# Swapping side chains on a nanobody against E3J21_08740

The target was the putative regulatory protein E3J21_08740 from Chloroflexota.

Target sequence: MKAELLHIGFGGAIAANRILAVVSPDSAPIRRLIRQAKEKGLAIDMTRGRKAKAAIFLDSGHIALAALQPETIVGRLRQQHERFES

Starting nanobody, numbered sequentially along the chain: QVQLQESGGGLVMTGGSLRLSCAVSGRISRNYLFAWFRQAPGKEREFVSGMFWAVGNTYSADSVKDRFTISRDKTKNTVYLQMNSLKPEDTAVYYCAARNVLYSDSFDDAKDFGYWGQGTQVTVSS

Co-folded model of the target and the binder:
């Protein structure tokens, strides 16, 4: 299966088919999951030093942090899905 | 579209253990999150533990994180809650719940879960 890249800013990209969830990083349970991932070496900082606006949960167990809003990332995912389904 | 059925509740003494099961029927998406909630009489339903179906990452409320473990068996389409070192404060009806989590503001808010089991009673006596 050919993997499509989802661009998440600053030249960063993630294979769209590996994404399980895209969420705001602001709630207590999400912050705890991010902290756990950092402690295990499974956090990927793709913010280039800016404030993280989204946490992207991957099927590998990694959590990627991005400086794009979750709605923007989800919108791009849906557009890729519709394009391949047509 | 999934249907959830809990089992394994009962009466147990303080310090004991119990394992809850949640049988899942229907199609499970890779984006599903499963969680256990509980509700004691006169209290609001509270989050206990949650797990991503596909990868198995788990998270738990602070009050249970060292005593309760959520898990699953993909071949049986079943979610479990292993409860150890039980206390009277753990007495409640326990609910299995599921949702799609592609976009979410939180993972521990009961109002965001769209699929619920009927619940199973756990009673911890002194």
């Amino acid at each position: 299966m050919k993997a499509e890249l989802l661009h998440i800013g600053f030249g960063g990209a993630i294979a769209a088919n590996r994404i399980l969830a895209v969420v705001s990083p602001d709630s207590a349970p999400i912050r705890r999951l991010i902290r756990q991932a950092k402690e295990k070496g499974l956090a990927i900082d793709m913010t280039r030093g800016r404030k993280a606006k989204a946490a992207i949960f991957l099927d590998s167990g990694h959590i990627a942090l991005a400086a794009l809003q979750p709605e923007t990332i989800v919108g791009r995912l849906r557009q890729q899905h519709e394009r391949f389904e047509s | 579209q999934v249907q959830l059925q809990e089992s394994g509740g009962g009466l147990v003494m303080t310090g004991g253990s119990l394992r809850l099961s949640c049988a899942v029927s229907g199609r499970i998406s890779r984006n599903y999150l499963f969680a256990w909630f509980r509700q004691a009489p006169g209290k609001e339903r509270e989050f206990v533990s949650g797990m991503f179906w596909a990868v198995g990452n788990t998270y738990s409320a602070d009050s249970v994180k060292d005593r309760f473990t959520i898990s699953r068996d993909k071949t049986k389409n079943t979610v479990y809650l292993q409860m150890n070192s039980l206390k009277p404060e753990d007495t409640a009806v326990y609910y299995c719940a599921a949702r799609n989590v592609l976009y979410s503001d939180s993972f521990d808010d009961a109002k965001d879960f769209g699929y619920w089991g009927q619940g199973t009673q756990v009673t911890v006596s002194s």

All structures and outcomes here were computed rather than measured, and real binding may differ.

## 1. p.Phe52Tyr

Compared with the starting design, the binder carrying p.Phe52Tyr lost predicted affinity. Phe52, in CDR2, had rested against target Phe57, whereas the variant could not be placed reliably. The added hydroxyl may have been costly to bury on this nonpolar patch.

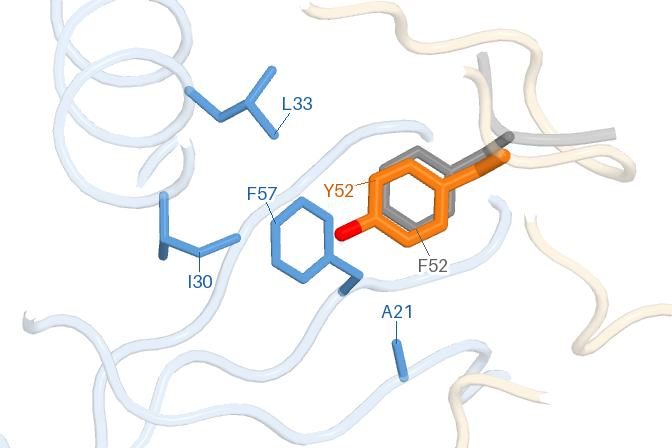
The p.Phe52Tyr swap, with the old side chain gray, the new one orange, and target Ala21, Ile30, Leu33 and Phe57 blue. Dashes in these pictures mark polar contacts in a single prediction; the text goes by what most predictions agree on, which may be fewer bonds.

## 2. p.Arg30Ser, p.Val101Gly and p.Phe107Trp

Together, p.Arg30Ser, p.Val101Gly and p.Phe107Trp seemed unfavorable to modelled binding. In CDR1, Arg30 had hydrogen-bonded to the target backbone at Asn17 and Ile19. In CDR3, Val101 had touched target Ala21, and Phe107 had covered target Val23, Ile30, Leu33 and Phe57. With all three sites disturbed and no dependable binding geometry, no single swap could be blamed.

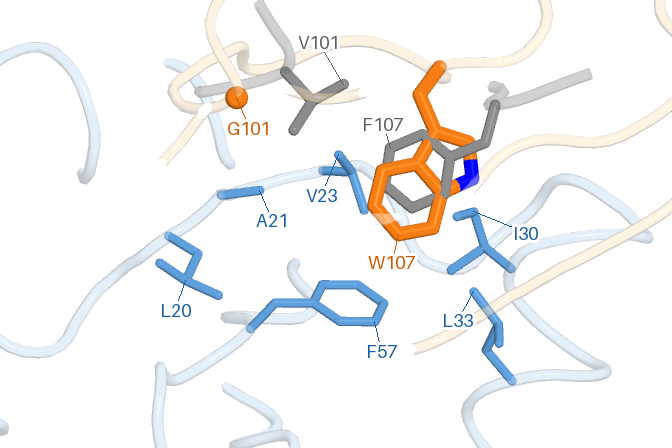
The p.Phe107Trp and p.Val101Gly swaps beside target Ala21, Val23, Ile30, Leu33 and Phe57.

## 3. p.Arg30Lys, p.Phe52Lys and p.Val55Leu

For the variant combining p.Arg30Lys, p.Phe52Lys and p.Val55Leu, predicted binding deteriorated. Val55, in CDR2, had lain against target Leu20 and Asp59, but the new side chains' positions were uncertain. One plausible cost was putting a charge where binder Phe52 had met target Phe57.

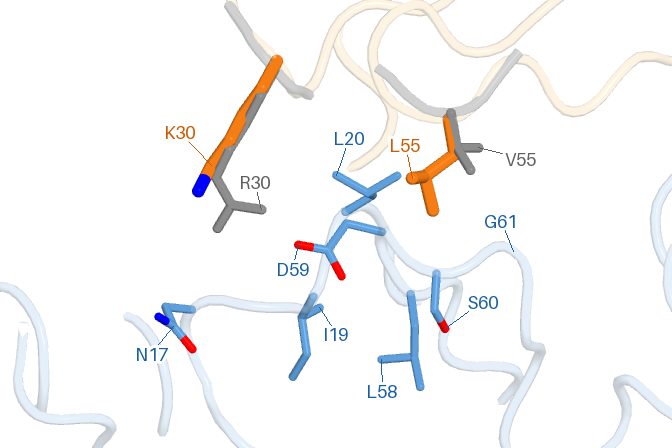
The p.Arg30Lys and p.Val55Leu swaps, laid onto the earlier design's pose, near target Asn17, Ile19, Leu20 and Asp59.

## 4. p.Arg30His

The p.Arg30His variant was predicted to associate less readily than the running best. It found no convincing orientation. Histidine is shorter than arginine and mostly neutral, so it probably could not both lie across target Leu20 and reach the backbone of target Asn17 and Ile19.

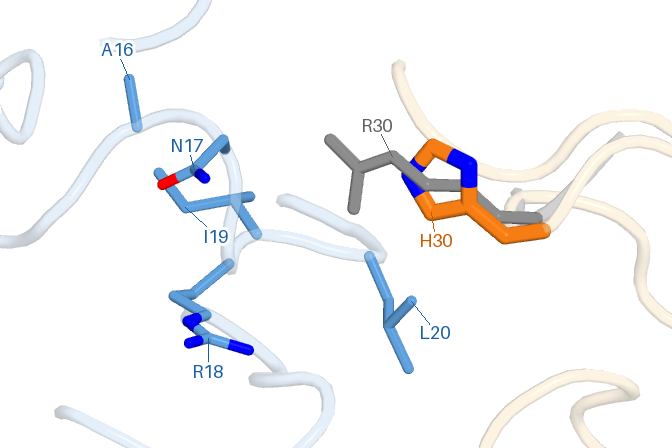
The p.Arg30His swap beside target Asn17, Ile19 and Leu20.

## 5. p.Val101Phe

Introducing p.Val101Phe lowered predicted binding, leaving the starting design as the running best. Valine had sat against target Ala21, while the phenylalanine variant had no trustworthy placement. The ring may have been hard to accommodate with the surrounding loops as they were.

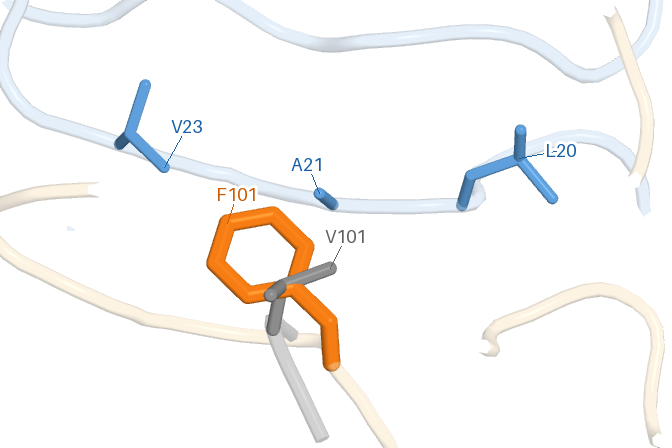
The p.Val101Phe swap near target Leu20, Ala21 and Val23.

## 6. p.Thr58Val

With p.Thr58Val, the binder was predicted to hold the target more tightly, and it became the running best. Both side chains at this CDR2 position only grazed target Leu33 and Gln36. Elsewhere, binder Ser104 gained a backbone-to-backbone hydrogen bond with target Val22, so exchanging a hydroxyl for a methyl may have acted indirectly.

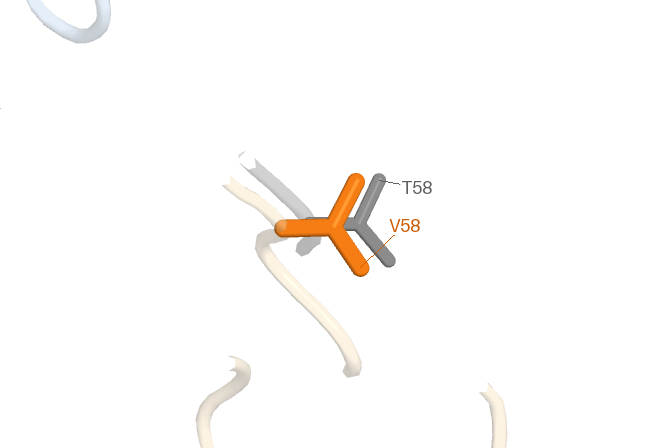
The p.Thr58Val swap, with no target residue close enough to draw.

## 7. p.Asn57Phe, p.Val101Phe and p.Tyr103Leu

Compared with the running best, the binder carrying p.Asn57Phe, p.Val101Phe and p.Tyr103Leu gained predicted affinity, and all three swaps were kept. Asn57 in CDR2 had hardly reached the target, but its replacement nestled against target Leu20, Phe57, Gly61 and Ile63. In CDR3, Phe101 extended from target Ala21 to Val23, and Leu103 retained tyrosine's contacts with target Pro70 and Val74. Binder Asp105 gained a backbone hydrogen bond to target Ser27, while binder Ser104 lost its bond to target Val22.

Burying more nonpolar surface was a likely benefit. Since p.Val101Phe alone had weakened the starting design's predicted binding, it either suited this new context or was outweighed by its companions.

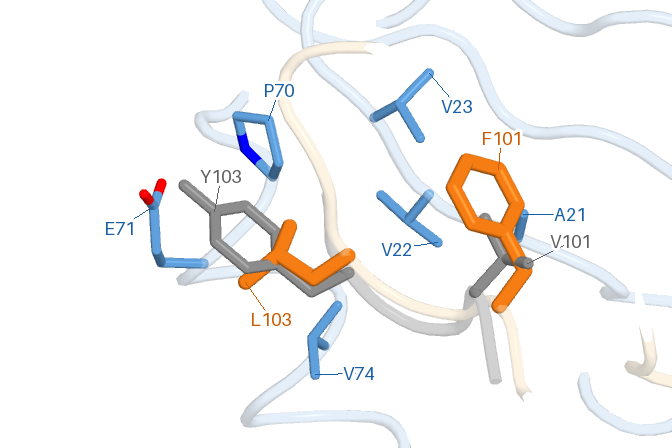
The p.Tyr103Leu and p.Val101Phe swaps near target Ala21, Val23, Pro70 and Val74.

## 8. p.Phe52Met, p.Val55Ala and p.Ser104Gly

Placed in the running best, p.Phe52Met, p.Val55Ala and p.Ser104Gly seemed highly favorable to modelled binding, and were carried forward. Binder Met52 kept contact with target Ala21 and Phe57 but not Leu20, and Ala55 still met target Asp59. Where serine had only skimmed the target, Gly104 in CDR3 paired its backbone with target Val22 and Ser24.

Hydrogen bonds also appeared from binder Asn31 to target Leu20 and from binder Ser60 to target Arg32, and binder Leu103 reached target Glu71. Glycine plausibly let the loop settle against the target strand, although this variant could not apportion the credit.

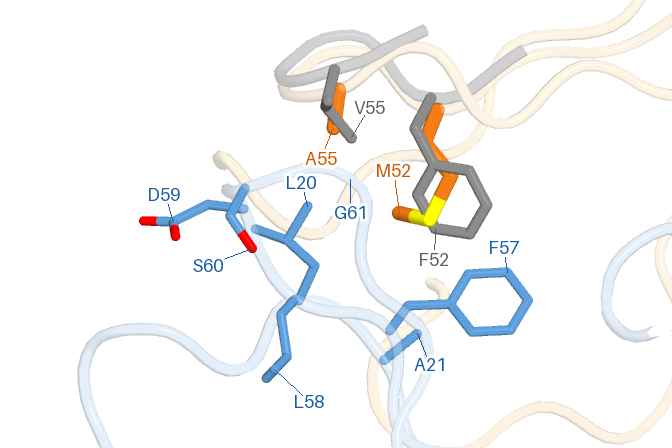
The p.Phe52Met and p.Val55Ala swaps beside target Leu20, Ala21, Phe57 and Asp59.

## 9. p.Gly104Asn

For the p.Gly104Asn variant, predicted binding deteriorated sharply. Asparagine merely brushed target Val22 and Val23, and glycine's backbone pairing vanished, as did the bond from binder Asn31 to target Leu20. This isolated swap suggested that close approach depended on glycine's small size or backbone freedom.

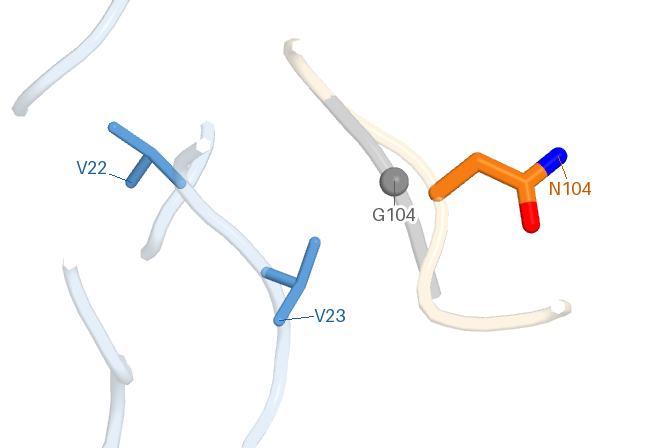
The p.Gly104Asn swap beside target Val22 and Val23.

## 10. p.Ser106Asn

The p.Ser106Asn variant was predicted to associate about as readily as the running best, and was not kept. Either residue at this CDR3 position made only glancing contact with target Ser27, so exchanging small polar groups probably mattered little.

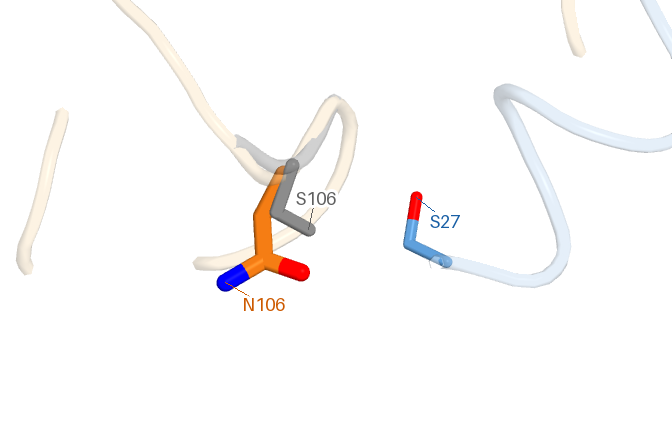
The p.Ser106Asn swap near target Ser27.

## 11. p.Tyr59Leu

Introducing p.Tyr59Leu left predicted binding essentially intact, and the running best retained tyrosine. Leucine preserved this CDR2 position's contacts with target Pro29 and Arg32 and added Leu33, suggesting that an aliphatic group could also serve against this helix. Binder Gly104 lost its bond to target Val22 without evident net cost.

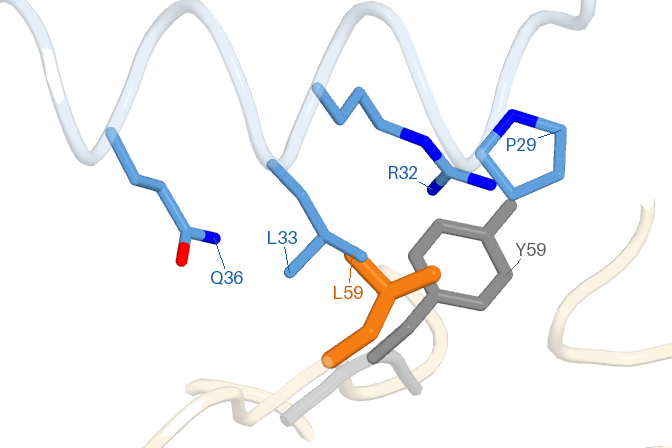
The p.Tyr59Leu swap near target Pro29, Arg32, Leu33 and Gln36.

## 12. p.Arg30Pro, p.Val58Pro and p.Tyr59Phe

With p.Arg30Pro, p.Val58Pro and p.Tyr59Phe, the binder was predicted to hold the target far more loosely. Arg30 had bonded to the backbone of target Asn17 and formed a salt bridge with target Asp59; proline only brushed target Leu20. Binder Pro58 stayed peripheral, and Phe59 kept target Pro29 but lost Arg32. Losing arginine's polar anchoring was a likely cost, though either proline could also have strained the backbone.

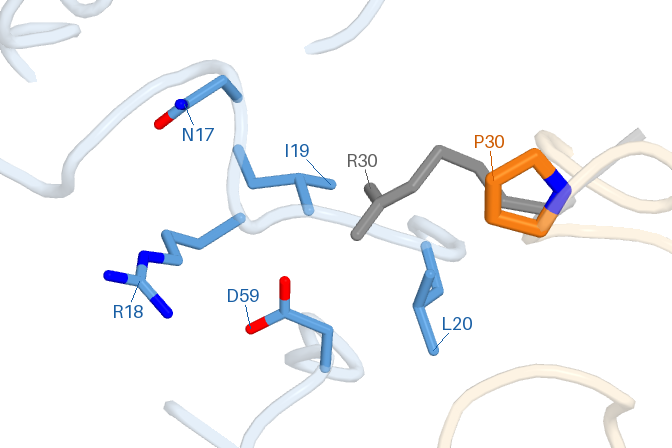
The p.Arg30Pro swap beside target Asn17, Ile19, Leu20 and Asp59.

## 13. p.Arg30Lys, p.Met52Ser and p.Leu103Phe

Compared with the running best, the binder carrying p.Arg30Lys, p.Met52Ser and p.Leu103Phe showed a large loss of predicted affinity. No reliable complex emerged, so the reasons remained conjecture. Lysine kept the charge but lacked arginine's broad hydrogen-bonding head, serine offered little to target Ala21 and Phe57, and phenylalanine may have fitted less well than leucine against target Pro70, Glu71 and Val74.

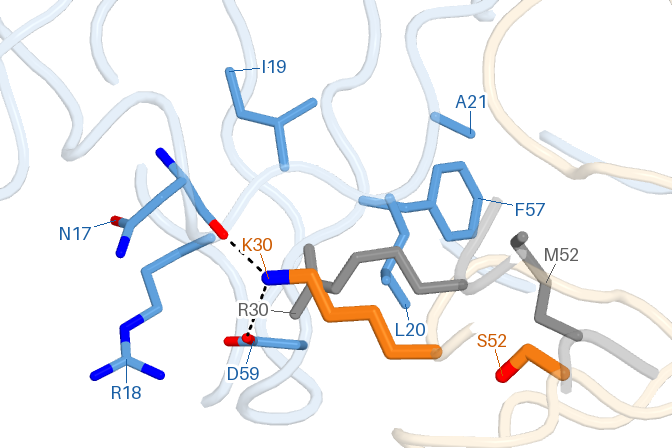
The p.Arg30Lys and p.Met52Ser swaps near target Asn17, Leu20, Ala21, Phe57 and Asp59.

## 14. p.Arg30Pro, p.Tyr59Ile and p.Phe101Glu

In combination, p.Arg30Pro, p.Tyr59Ile and p.Phe101Glu seemed strongly unfavorable to modelled binding. Proline again removed arginine's hydrogen bond and salt bridge, while binder Ile59 kept target Pro29 and traded Arg32 for Leu33. Binder Glu101 abandoned target Ala21 and Val23 and scarcely reached Arg78, consistent with a charge avoiding a nonpolar patch.

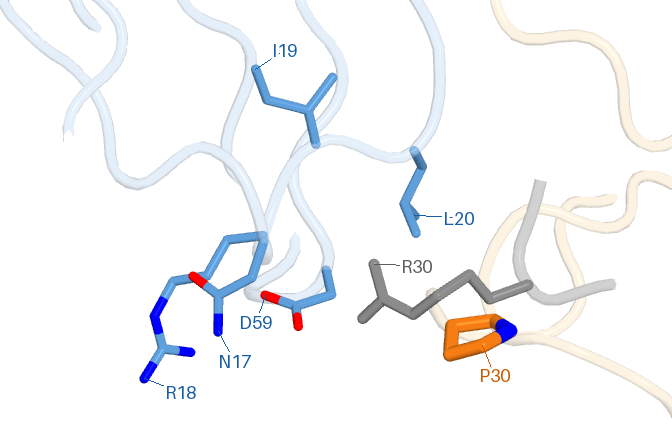
The p.Arg30Pro swap near target Asn17, Arg18, Leu20 and Asp59.

## 15. p.Ala55Phe

For the p.Ala55Phe variant, predicted binding deteriorated. Alanine had touched only target Asp59, whereas the ring also spread over target Ser60 and Gly61, and binder Gly104 lost its bond to target Val22. This polar target loop probably offered a large hydrophobic group little reward despite the extra contact.

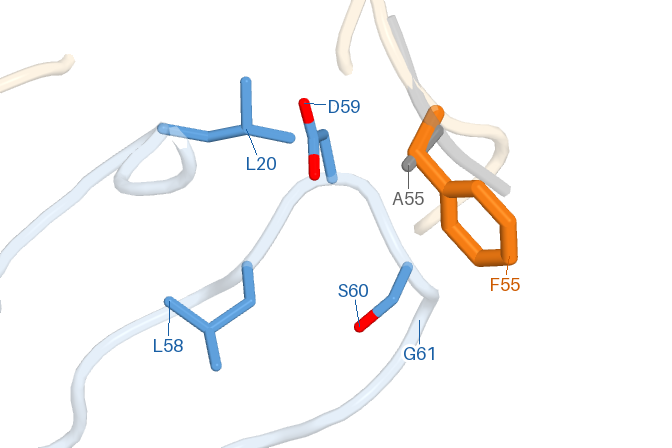
The p.Ala55Phe swap beside target Asp59, Ser60 and Gly61.

## 16. p.Val58Thr, p.Tyr59Arg and p.Ser106Asp

The variant with p.Val58Thr, p.Tyr59Arg and p.Ser106Asp was predicted to associate far less readily than the running best. Binder Thr58 reversed an earlier helpful swap, and Asp106 made no lasting contact. Binder Arg59 kept target Pro29 but left Arg32, which also lost its bond with binder Ser60. Repulsion between the arginines may have contributed.

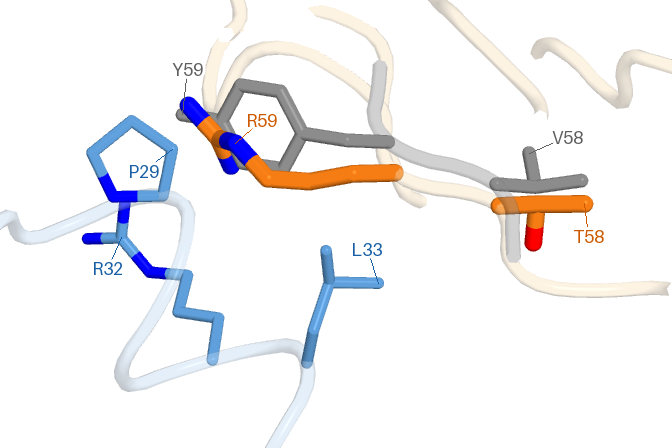
The p.Tyr59Arg and p.Val58Thr swaps near target Pro29, Arg32 and Leu33.

## 17. p.Phe101His

Introducing p.Phe101His greatly lowered predicted binding. Histidine stayed on target Ala21 and gained a hydrogen bond to the backbone of target Leu20, but gave up Val23. Binder Phe107 shifted from target Pro29 onto Val23, Ile30 and Phe57. Apparently the new contacts did not repay placing a polar ring on this hydrophobic surface.

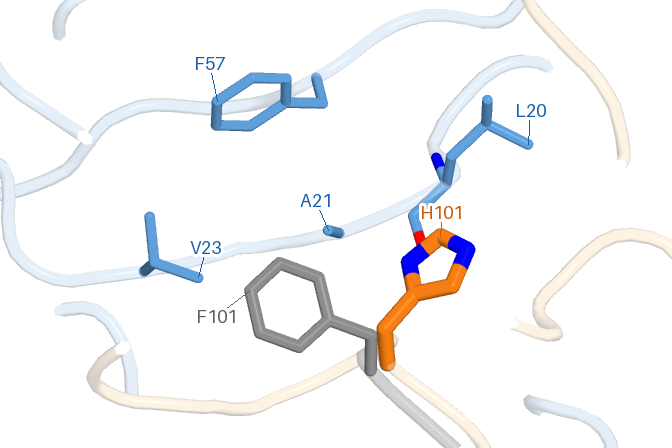
The p.Phe101His swap beside target Leu20, Ala21, Val23 and Phe57.

## 18. p.Phe101Ile, p.Leu103Lys and p.Gly104Val

With p.Phe101Ile, p.Leu103Lys and p.Gly104Val, the binder was predicted to hold the target much more loosely. Ile101 retained only target Ala21, and Lys103 only target Val74. Binder Val104 leaned on target Val23 instead of pairing with the backbone. That echoed the earlier loss of glycine, although any of the three could have contributed.

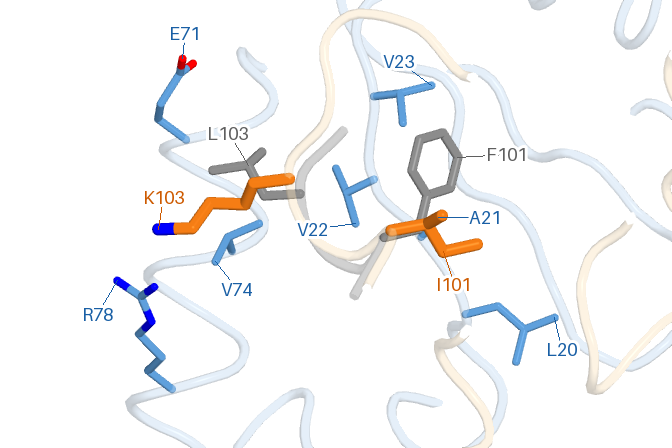
The p.Leu103Lys and p.Phe101Ile swaps near target Ala21, Val23, Glu71 and Val74.

## 19. p.Arg99Gln

Compared with the running best, the binder carrying p.Arg99Gln gained predicted affinity, and the swap was kept. Neither residue at this CDR3 position consistently touched the target. Binder Met52 lost contact with target Phe57, and Gly104 lost its bond to target Ser24, so the contacts did not explain the gain.

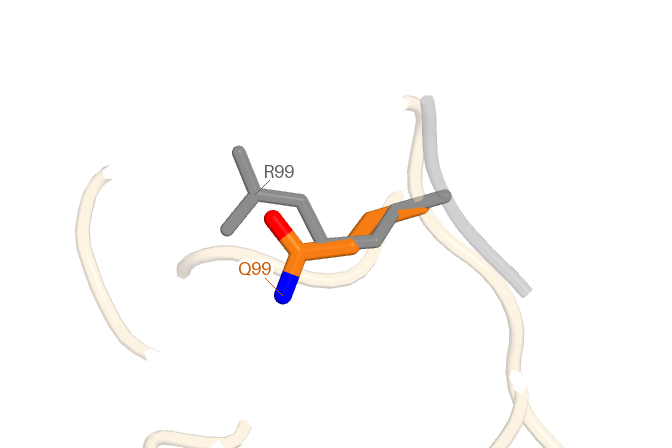
The p.Arg99Gln swap, with no target residue close enough to draw.

## The resulting design and the target's preferences

Variant 19 was the overall best, with a confidently modelled interface and far better predicted binding than the start. It carried p.Phe52Met, p.Val55Ala, p.Asn57Phe, p.Thr58Val, p.Arg99Gln, p.Val101Phe, p.Tyr103Leu and p.Ser104Gly.

Final sequence: QVQLQESGGGLVMTGGSLRLSCAVSGRISRNYLFAWFRQAPGKEREFVSGMMWAAGFVYSADSVKDRFTISRDKTKNTVYLQMNSLKPEDTAVYYCAAQNFLLGDSFDDAKDFGYWGQGTQVTVSS

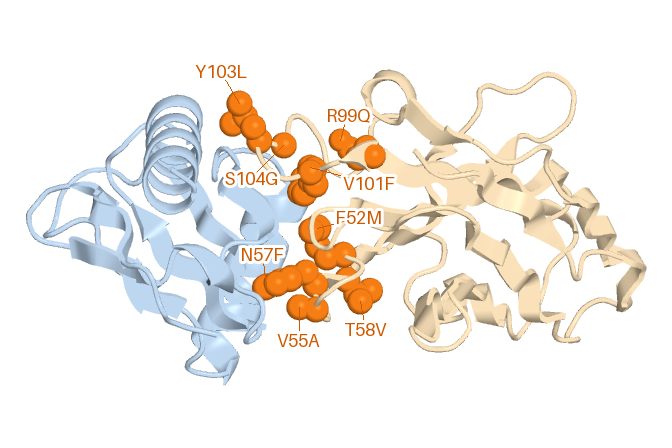
The whole final complex, with the target pale blue, the binder pale orange, and side chains that differ from the start as orange spheres.

The predictions favored a CDR3 lying close along the target strand, with binder Leu102 and Gly104 bonding backbone to backbone with target Val22. Around that pairing they favored hydrophobic binder residues: Phe101 on target Ala21 and Val23, Leu102 and Leu103 on the helix around target Val74, and Phe107 on target Pro29 and Leu33. CDR2 extended this cover with Met52 on target Leu20 and its own Phe57 on target Phe57 and Ile63.

For polar anchoring, they favored binder Arg30, reaching target Asp59 and the backbone of Asn17 and Ile19; every variant replacing it fared worse. Binder Asn31 bonded to target Leu20, while framework Ser60 and Asp62 held target Arg32. Binder position 55 suited a small side chain, 59 accepted tyrosine or leucine, and 106 serine or asparagine. Binder Val58 and Gln99 helped despite little or no direct contact.

The predictions argued against any side chain at binder position 104, a polar residue at 101 or a bulky ring at 55. Less certainly, because those swaps came in combinations, they also disfavored positive charges at binder positions 52, 59 and 103.